A minibinder against holo-[acyl-carrier-protein] synthase

The starting design is a helical minibinder of 68 residues that rests mainly through its first two helices on holo-[acyl-carrier-protein] synthase from Actinomycetota. All structures and binding effects described here are computed rather than measured, and they may be mistaken.

Target sequence, possibly one domain of the protein: MNIFNIGTDLIEVKRIKRIVEKYPAFLKKIYTETEINYCIRKNRVLYECFASRFAAKEAVAKSLGQGIGKNIFFKEINIGNDKDGKPVVSLSGRTLSYAKIHKIKDIILTISSTRSYCVAFATALSE

Starting binder: MMTEKEKKELEEALKQFREVVKDAKEEGDDVDFVRDFGESLAASFVPPEHYDLAREAFREVFKEVLNE

This is the structural model for those sequences.
Amino acid sequence: MNIFNIGTDLIEVKRIKRIVEKYPAFLKKIYTETEINYCIRKNRVLYECFASRFAAKEAVAKSLGQGIGKNIFFKEINIGNDKDGKPVVSLSGRTLSYAKIHKIKDIILTISSTRSYCVAFATALSE
Amino acid sequence: MMTEKEKKELEEALKQFREVVKDAKEEGDDVDFVRDFGESLAASFVPPEHYDLAREAFREVFKEVLNE
């Protein structure tokens, strides 16, 4: 396997908090139902949860060579967790089709955060 | 050519985006983030044949509010 591209994104939690609190229609365009249900259950760290997924989606999109907006869409990137709590990426729709055209086999993701900032780092691996 | 439903959905999204830009401006937040956020979301409100139109509309709203 080869490194296709890498991506990173840094986001202030307060920016995501503003969107989640004031603009619920945009929240539904950014996050999958799975992500919303997961983050809502986080209570004290709910905004950090949403911010980390935002940064992750941006980093994943950049690792695919484009970023969000043309062939790669927020809701088509799902950020889940495995049994150990490690973030796991799954793609759907047009974003999955784009990844298949570029022969992407895996996307590795890591996330780090404080109360104020989240950073995500993603590597897309191709044949 | 956009349908009336597509125009209405885009118009509502642009109204909300205008408020996002106003909030960021008032708070002294990073306007580059808001510009990029809007362009990233624009395609979510229209079918593929109108992506460029939607992005352009979001850019125009951003410029208008930033210059007020």

The binder's second helix lays Phe33, Phe37, Leu41 and Phe45 across a largely hydrophobic surface that includes target Ile11, Ile19, Phe26, Ile30, Phe54 and Phe74. Its first helix runs past target Tyr23, and Asp29 and Asp30 in the connecting loop face target arginines. Each step makes substitutions in the incumbent, the best binder so far, and is judged against it.

Step 1 changes glutamate 27 to glutamine and phenylalanine 33 to lysine. Glu27 grazes target Arg18, while Phe33 rests against target Ile11, Arg15 and Phe54. Carrying both, the binder is predicted to bind less well than the incumbent. Gln27 still grazes Arg18, but Lys33 only brushes Arg15, and binder Asp29 loses its salt bridge to that arginine. A positive charge probably suits neither the hydrophobic patch nor the arginine beside it.

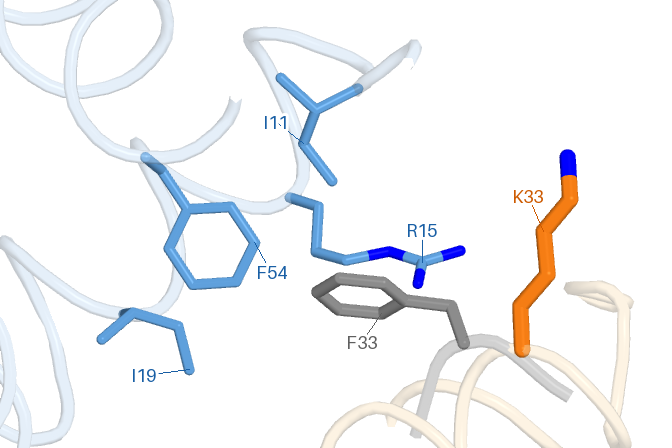
Phenylalanine 33 to lysine, with the old side chain gray, the new one orange, and target Ile11, Arg15, Ile19 and Phe54 blue. In every panel, a dashed line is a polar contact in that particular model; the text goes by what most predictions agree on, which may be fewer bonds.

Step 2 changes aspartate 29 to isoleucine and leucine 41 to alanine. Asp29 forms salt bridges with target Arg15 and Arg18, close to the like charge of target Glu12. Leu41 touches target Phe26, Lys29 and Phe74. This variant is expected to underperform the incumbent. Ile29 meets both arginines without pairing their charges, and Ala41 reaches only Phe26. Either loss could be responsible.

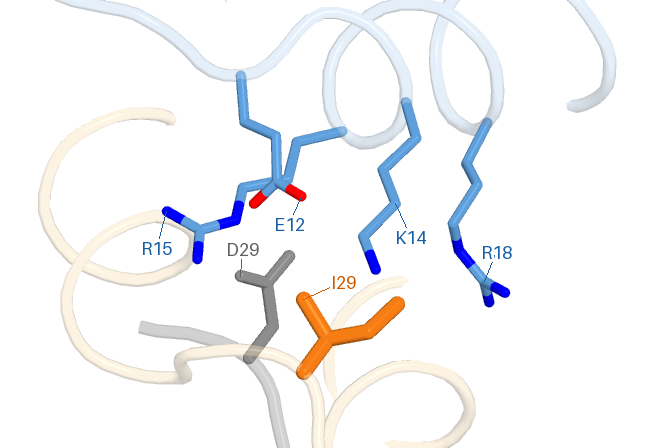
Aspartate 29 to isoleucine, beside target Glu12, Lys14, Arg15 and Arg18.

Step 3 changes aspartate 30 to arginine and phenylalanine 45 to lysine. Asp30 pairs with target Arg15, and Phe45 lies against target Phe26 and Lys29. The predicted effect is strongly affinity-reducing. The variant cannot be placed reliably on the target. Each substitution brings a positive charge toward a positive target residue, so repulsion is a plausible cause.

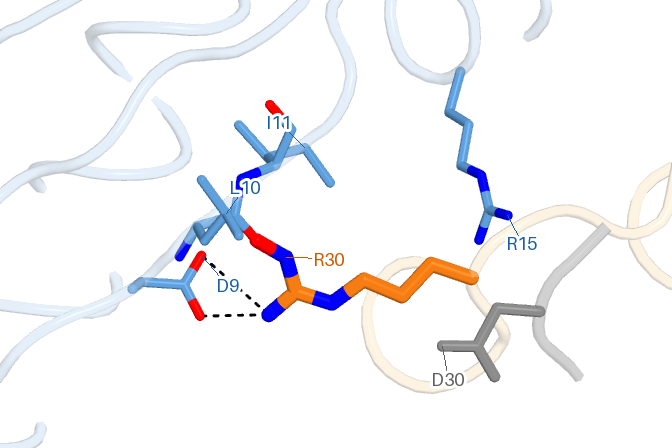
Aspartate 30 to arginine, near target Asp9, Ile11 and Arg15.

Step 4 changes glutamate 19 to isoleucine and phenylalanine 33 to alanine. Glu19 touches target Tyr23 and hydrogen-bonds to it through the backbone, while Phe33 covers target Ile11, Arg15 and Phe54. With these substitutions, modelled binding is greatly impaired. No dependable arrangement emerges, though alanine would presumably leave a gap where the ring was.

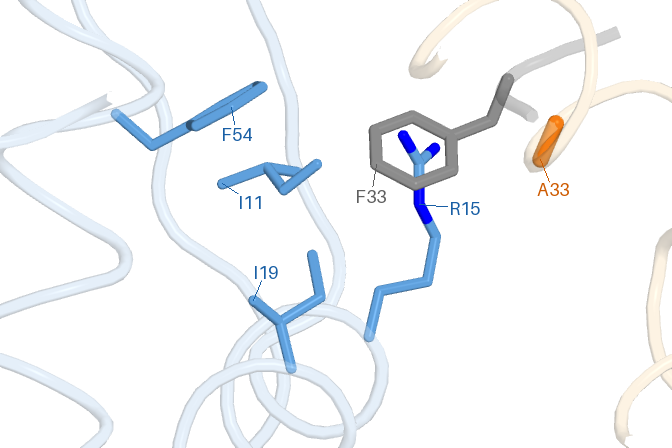
Phenylalanine 33 to alanine, with target Ile11, Arg15, Ile19 and Phe54.

Step 5 changes glutamate 27 to isoleucine and alanine 43 to glycine. Glu27 skims target Arg18, and Ala43 touches target Phe73. The variant roughly matches the incumbent in predicted binding and is not kept. Ile27 settles against Arg18, while Gly43 makes no lasting contact. The changes may offset each other, or both may matter little.

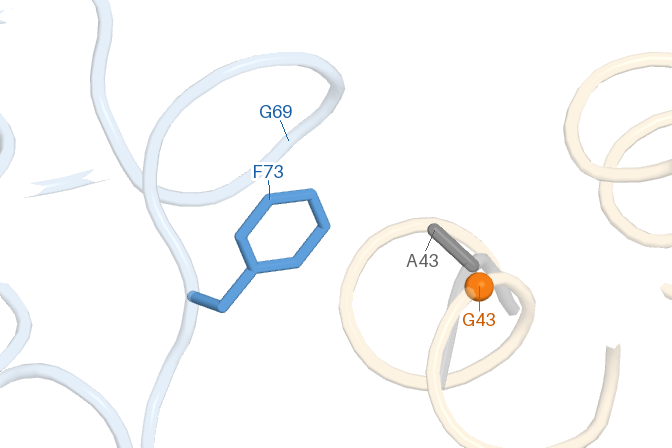
Alanine 43 to glycine, beside target Gly69 and Phe73.

Step 6 changes phenylalanine 33 to glutamine and phenylalanine 37 to valine. Phe33 meets target Ile11, Arg15 and Phe54, and Phe37 nestles among target Ile19, Phe26, Ile30 and Phe54. The pair is computed to reduce affinity. Gln33 hydrogen-bonds to Arg15, and Val37 retains only Phe54. The new bond apparently cannot repay the lost hydrophobic burial.

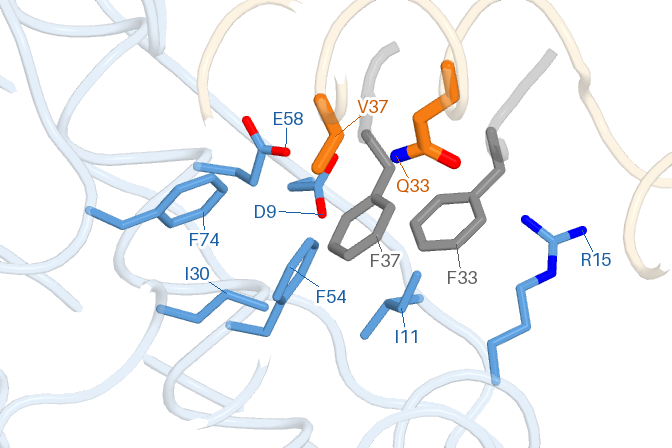
Phenylalanine 37 to valine and phenylalanine 33 to glutamine, with target Ile11, Arg15, Ile30 and Phe54.

Step 7 changes glutamine 16 to leucine and phenylalanine 37 to glutamate. Gln16 touches target Phe26, part of the hydrophobic pocket that holds Phe37. So altered, the binder is impaired in predicted binding. It shifts on the target, with Leu16 now against target Ile19 and Lys22. Glu37 still touches target Phe54 but lies near target Asp9 and Glu58, which probably repel it.

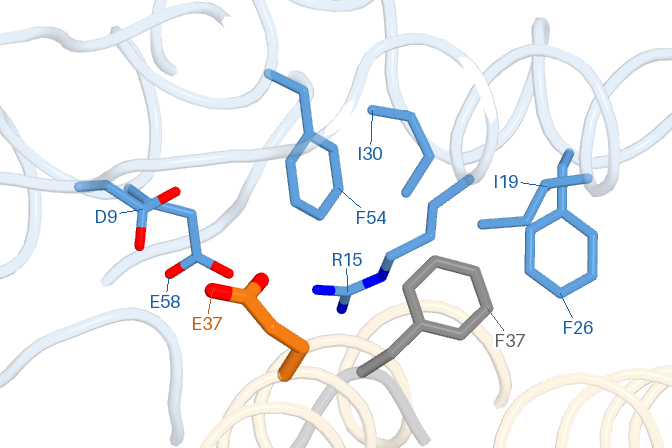
Phenylalanine 37 to glutamate, with target Asp9, Phe26, Phe54 and Glu58.

Step 8 changes phenylalanine 45 to tyrosine and proline 47 to glycine. Phe45 contacts target Phe26 and Lys29, while Pro47, in a loop, has no persistent partner. This variant is predicted to outperform the incumbent and replaces it. Tyr45 rests on Lys29 alone, and Gly47 has no steady partner either. Binder Tyr51 trades target Phe73 and Arg94 for Gly69. These contacts do not explain the gain. A more flexible loop might let the helices settle, but neither substitution is tested alone.

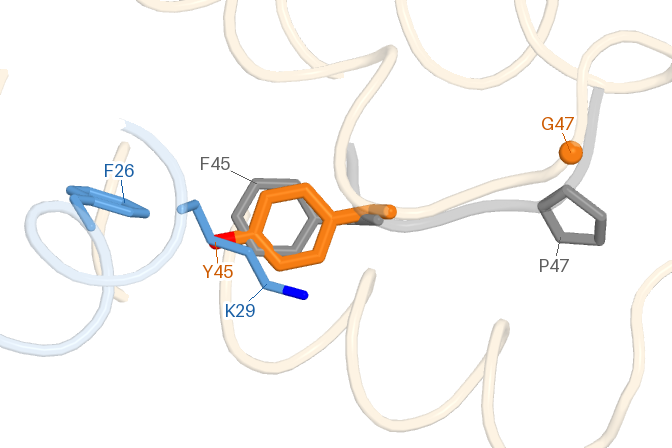
Phenylalanine 45 to tyrosine and proline 47 to glycine, with target Phe26 and Lys29.

Step 9, with Tyr45 and Gly47 in place, changes glutamine 16 to leucine and serine 44 to valine. Gln16 lies against target Phe26, and Ser44 against target Lys29. The expected effect is a large drop in affinity. Val44 keeps its partner and Leu16 touches target Tyr23 and Phe26, but binder Val20 loses its Phe26 contact and its backbone hydrogen bond to Tyr23. Leucine may disturb the first helix's seating, or branched valine may fit poorly in the second.

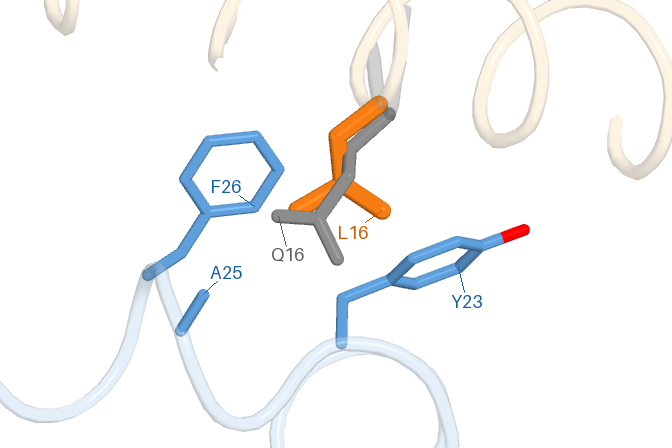
Glutamine 16 to leucine, beside target Tyr23, Ala25 and Phe26.

Step 10 changes aspartate 30 to glutamate and phenylalanine 37 to tryptophan. Asp30 forms a salt bridge with target Arg15, and Phe37 sits among target Ile19, Phe26, Ile30 and Phe54. Carrying these, the binder is predicted to bind far more weakly. Trp37 keeps the same neighbors, but Glu30 hardly reaches Arg15, and binder Phe33 and Ser40 lose target Phe54 and Ile68 respectively. The larger ring may lift the helix, compounding the lost salt bridge.

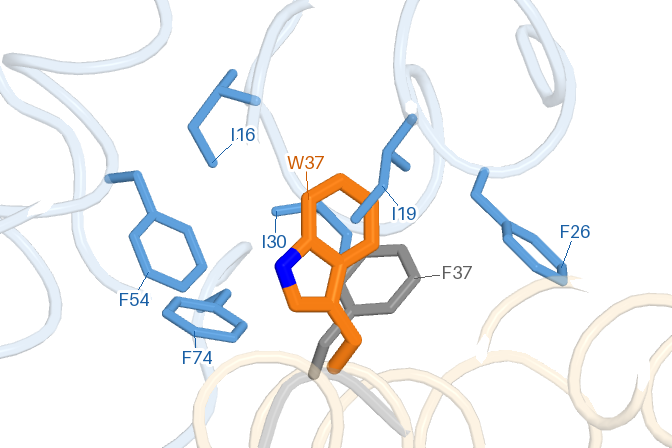
Phenylalanine 37 to tryptophan, with the old binder laid onto the new pose among target Ile19, Phe26, Ile30 and Phe54.

Step 11 changes phenylalanine 37 to tyrosine and tyrosine 51 to phenylalanine. Phe37 occupies its hydrophobic pocket, and Tyr51, in the third helix, touches target Gly69 and Lys70. The variant falls far short of the incumbent in computed binding. Its position on the target is uncertain. Burying a hydroxyl at position 37 could be costly, although removing one at 51 may also contribute.

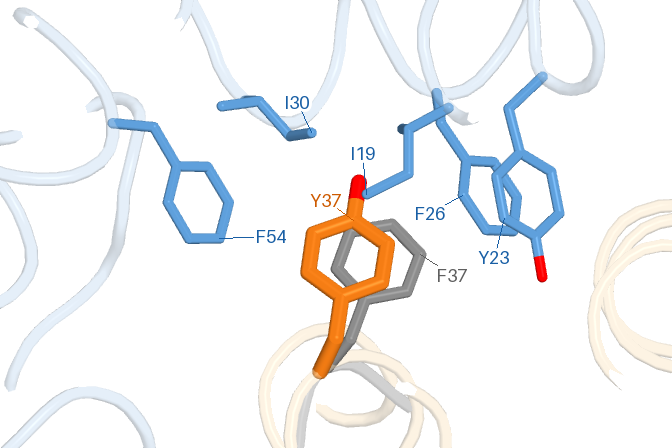
Phenylalanine 37 to tyrosine, with target Ile19, Phe26, Ile30 and Phe54.

Step 12 changes glutamate 19 to phenylalanine and aspartate 23 to tyrosine. Both original residues hydrogen-bond to target Tyr23, Glu19 through its backbone, and Asp23 also pairs with target Lys22. The pair is predicted to be sharply affinity-reducing. There is no trustworthy complex to inspect, but the rings would remove a charge pairing and might crowd the target's tyrosine.

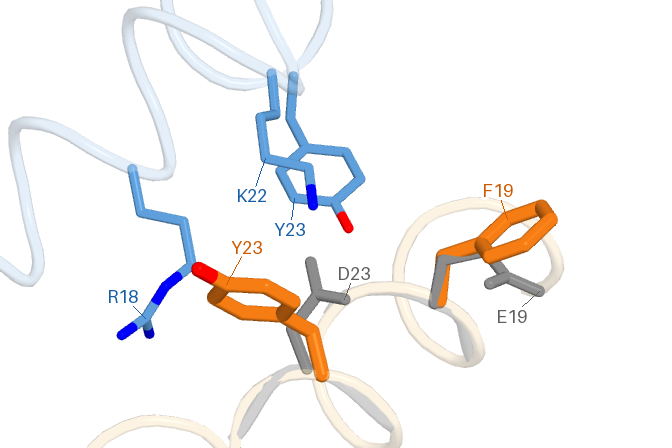
Aspartate 23 to tyrosine and glutamate 19 to phenylalanine, laid onto the earlier design's pose beside target Arg18, Lys22 and Tyr23.

Step 13 changes alanine 13 to isoleucine and serine 44 to tyrosine. Ala13 just reaches target Phe26, and Ser44 touches target Lys29. With both substitutions, expected binding is severely impaired. The binder finds no well-defined placement, perhaps because one or both sites lack room for a larger side chain.

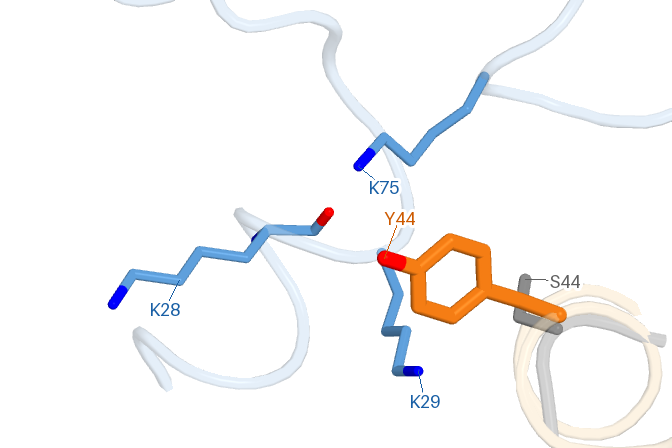
Serine 44 to tyrosine, laid onto the earlier design's pose near target Lys28, Lys29 and Lys75.

Step 14 changes valine 20 to leucine and alanine 43 to glycine. Val20 contacts target Tyr23 and Phe26, with a backbone hydrogen bond to the former, and Ala43 touches target Gly69 and Phe73. This variant outperforms the incumbent in predicted binding and succeeds it. Leu20 keeps valine's contacts and extends to target Arg18, while Gly43 only skims the target. Leucine's longer reach is a plausible reason, since glycine 43 was part of a neutral pair in step 5, but neither is isolated.

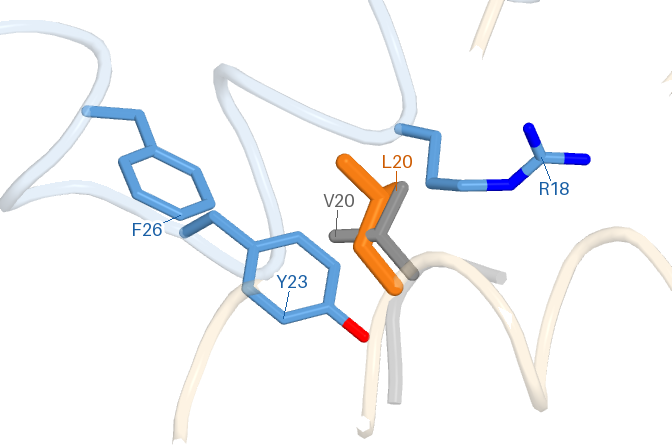
Valine 20 to leucine, with target Arg18, Tyr23 and Phe26.

Step 15, with Leu20 and Gly43 also carried forward, changes leucine 20 to glutamate and serine 40 to aspartate. Leu20 spans target Arg18, Tyr23 and Phe26, and Ser40 sits against target Ile68 and Phe74. The computed effect is a large loss of affinity. No convincing binding mode appears, probably because carboxylates are costly to bury against these mostly nonpolar surfaces.

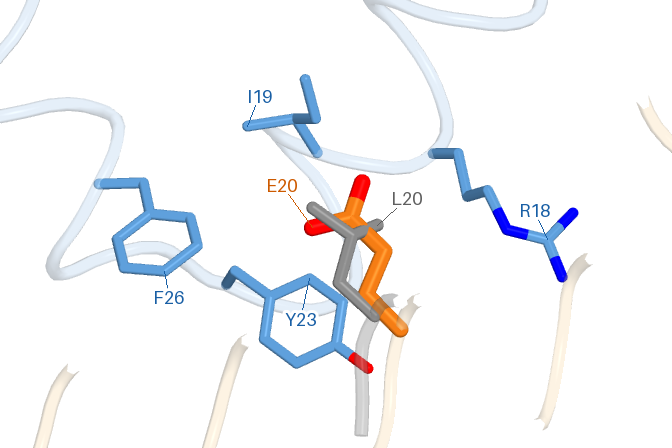
Leucine 20 to glutamate, with target Arg18, Ile19, Tyr23 and Phe26.

Step 16 changes aspartate 29 to glutamate and serine 44 to glycine. Asp29 pairs with target Arg15 and Arg18, and Ser44 touches target Lys29. Carrying these, the binder is essentially unchanged in predicted binding, and the incumbent stays. Glu29 keeps both salt bridges and avoids target Glu12, while the Gly44 backbone hydrogen-bonds to Lys29. Binder Asp30 loses its bridge to Arg15, which may cancel any benefit.

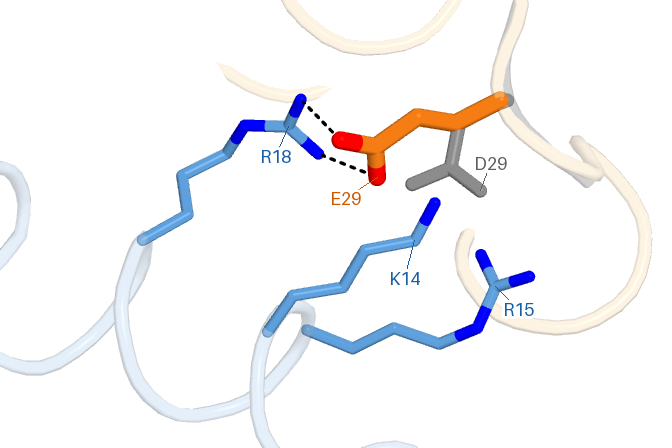
Aspartate 29 to glutamate, beside target Lys14, Arg15 and Arg18.

Step 17 changes leucine 20 to isoleucine and alanine 24 to serine. Leu20 lies against target Arg18, Tyr23 and Phe26, and Ala24 brushes that arginine. The variant is expected to underperform the incumbent by a wide margin. Ser24 behaves much like alanine, but Ile20 loses Arg18 and the backbone hydrogen bond to Tyr23, and binder Asp30 loses its salt bridge. This suggests that shape matters at position 20, where isoleucine, like valine, branches close to the backbone.

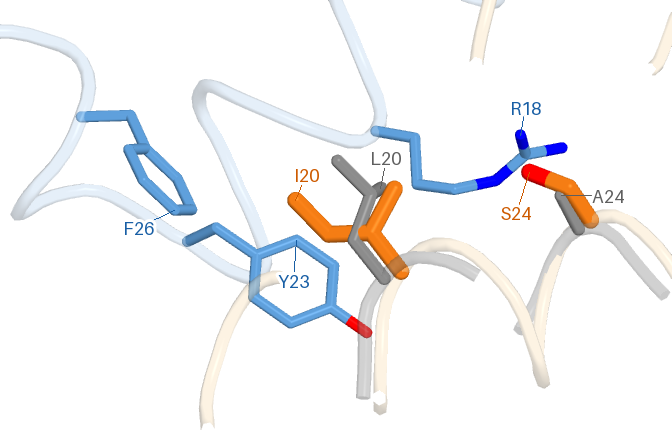
Leucine 20 to isoleucine and alanine 24 to serine, with target Arg18, Tyr23 and Phe26.

Step 18 changes valine 34 to leucine and glycine 43 to threonine. Val34 has no regular target contact, and Gly43 lightly touches target Gly69, Phe73 and Arg94. The pair is predicted to be affinity-neutral and is not kept. Leu34 stays out of the interface, while Thr43 hydrogen-bonds to the Gly69 backbone. Lost salt bridges, from binder Glu9 to target Lys29 and binder Asp29 to target Arg15, may offset this.

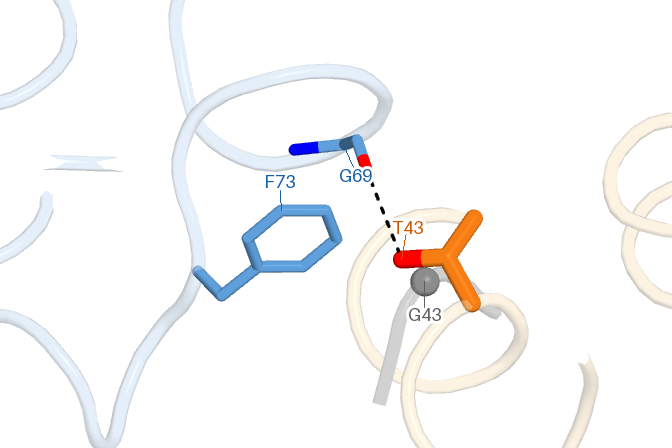
Glycine 43 to threonine, beside target Gly69 and Phe73.

Step 19 changes glutamate 19 to alanine and serine 44 to glycine. Glu19 contacts target Tyr23, and Ser44 contacts target Lys29. With these, modelled binding is about the same, and the incumbent stands. Ala19 preserves both the packing and the backbone hydrogen bond to Tyr23, so the acidic side chain seems dispensable. Gly44 again bonds to Lys29 through its backbone.

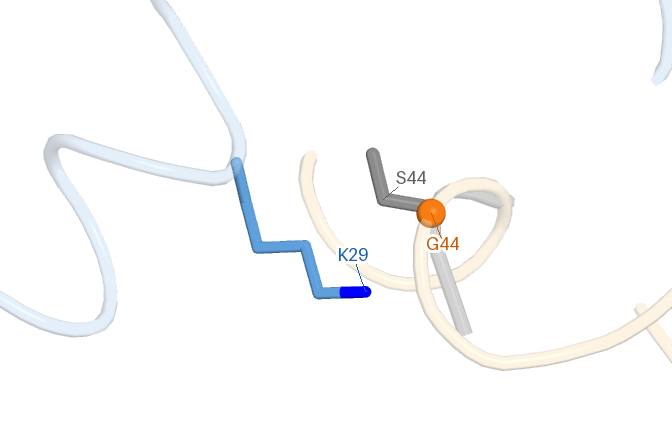
Serine 44 to glycine, beside target Lys29.

The best design overall comes from step 14 and carries valine 20 to leucine, alanine 43 to glycine, phenylalanine 45 to tyrosine and proline 47 to glycine. It is predicted to bind far better than the starting design, and its interface is modelled with confidence.

Final binder: MMTEKEKKELEEALKQFRELVKDAKEEGDDVDFVRDFGESLAGSYVGPEHYDLAREAFREVFKEVLNE

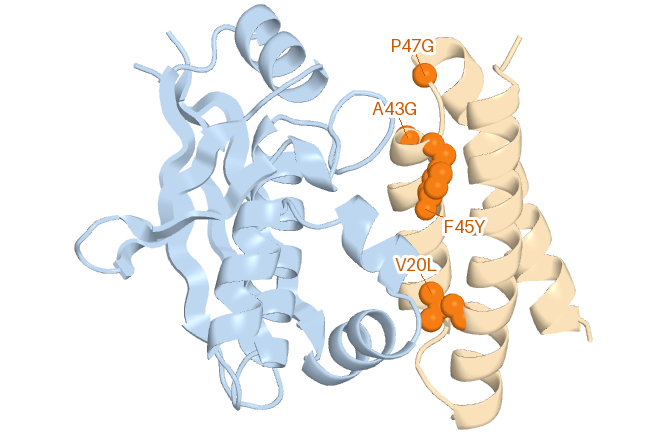
The final complex, with the target pale blue, the binder pale orange, and side chains that differ from the start as orange spheres.

The predictions favor a closely fitted hydrophobic center with acidic residues at its edge, though paired substitutions make each assignment an inference. Binder Phe33 and Phe37 cover the patch around target Ile19 and Phe54, with Leu41 alongside. Every variant replacing either ring fares worse, even with tyrosine or tryptophan at 37. Leucine is preferred at binder position 20, where it reaches target Arg18, Tyr23 and Phe26. At the edge, the favored binder residues are Asp23 facing target Lys22 and Tyr23, and Asp30 with either acid at 29 facing the target's arginines. Binder Tyr45 and Gly47 are favored together, for reasons that remain unclear.

Binder positions 27, 34 and 43 appear tolerant, 19 accepts alanine, and 44 seems best kept as small as serine or glycine. The predictions argue against charges in the hydrophobic center, positive residues opposite target Arg15 or Lys29, and bulkier hydrophobic residues in place of the binder's polar ones around target Tyr23 and Lys29.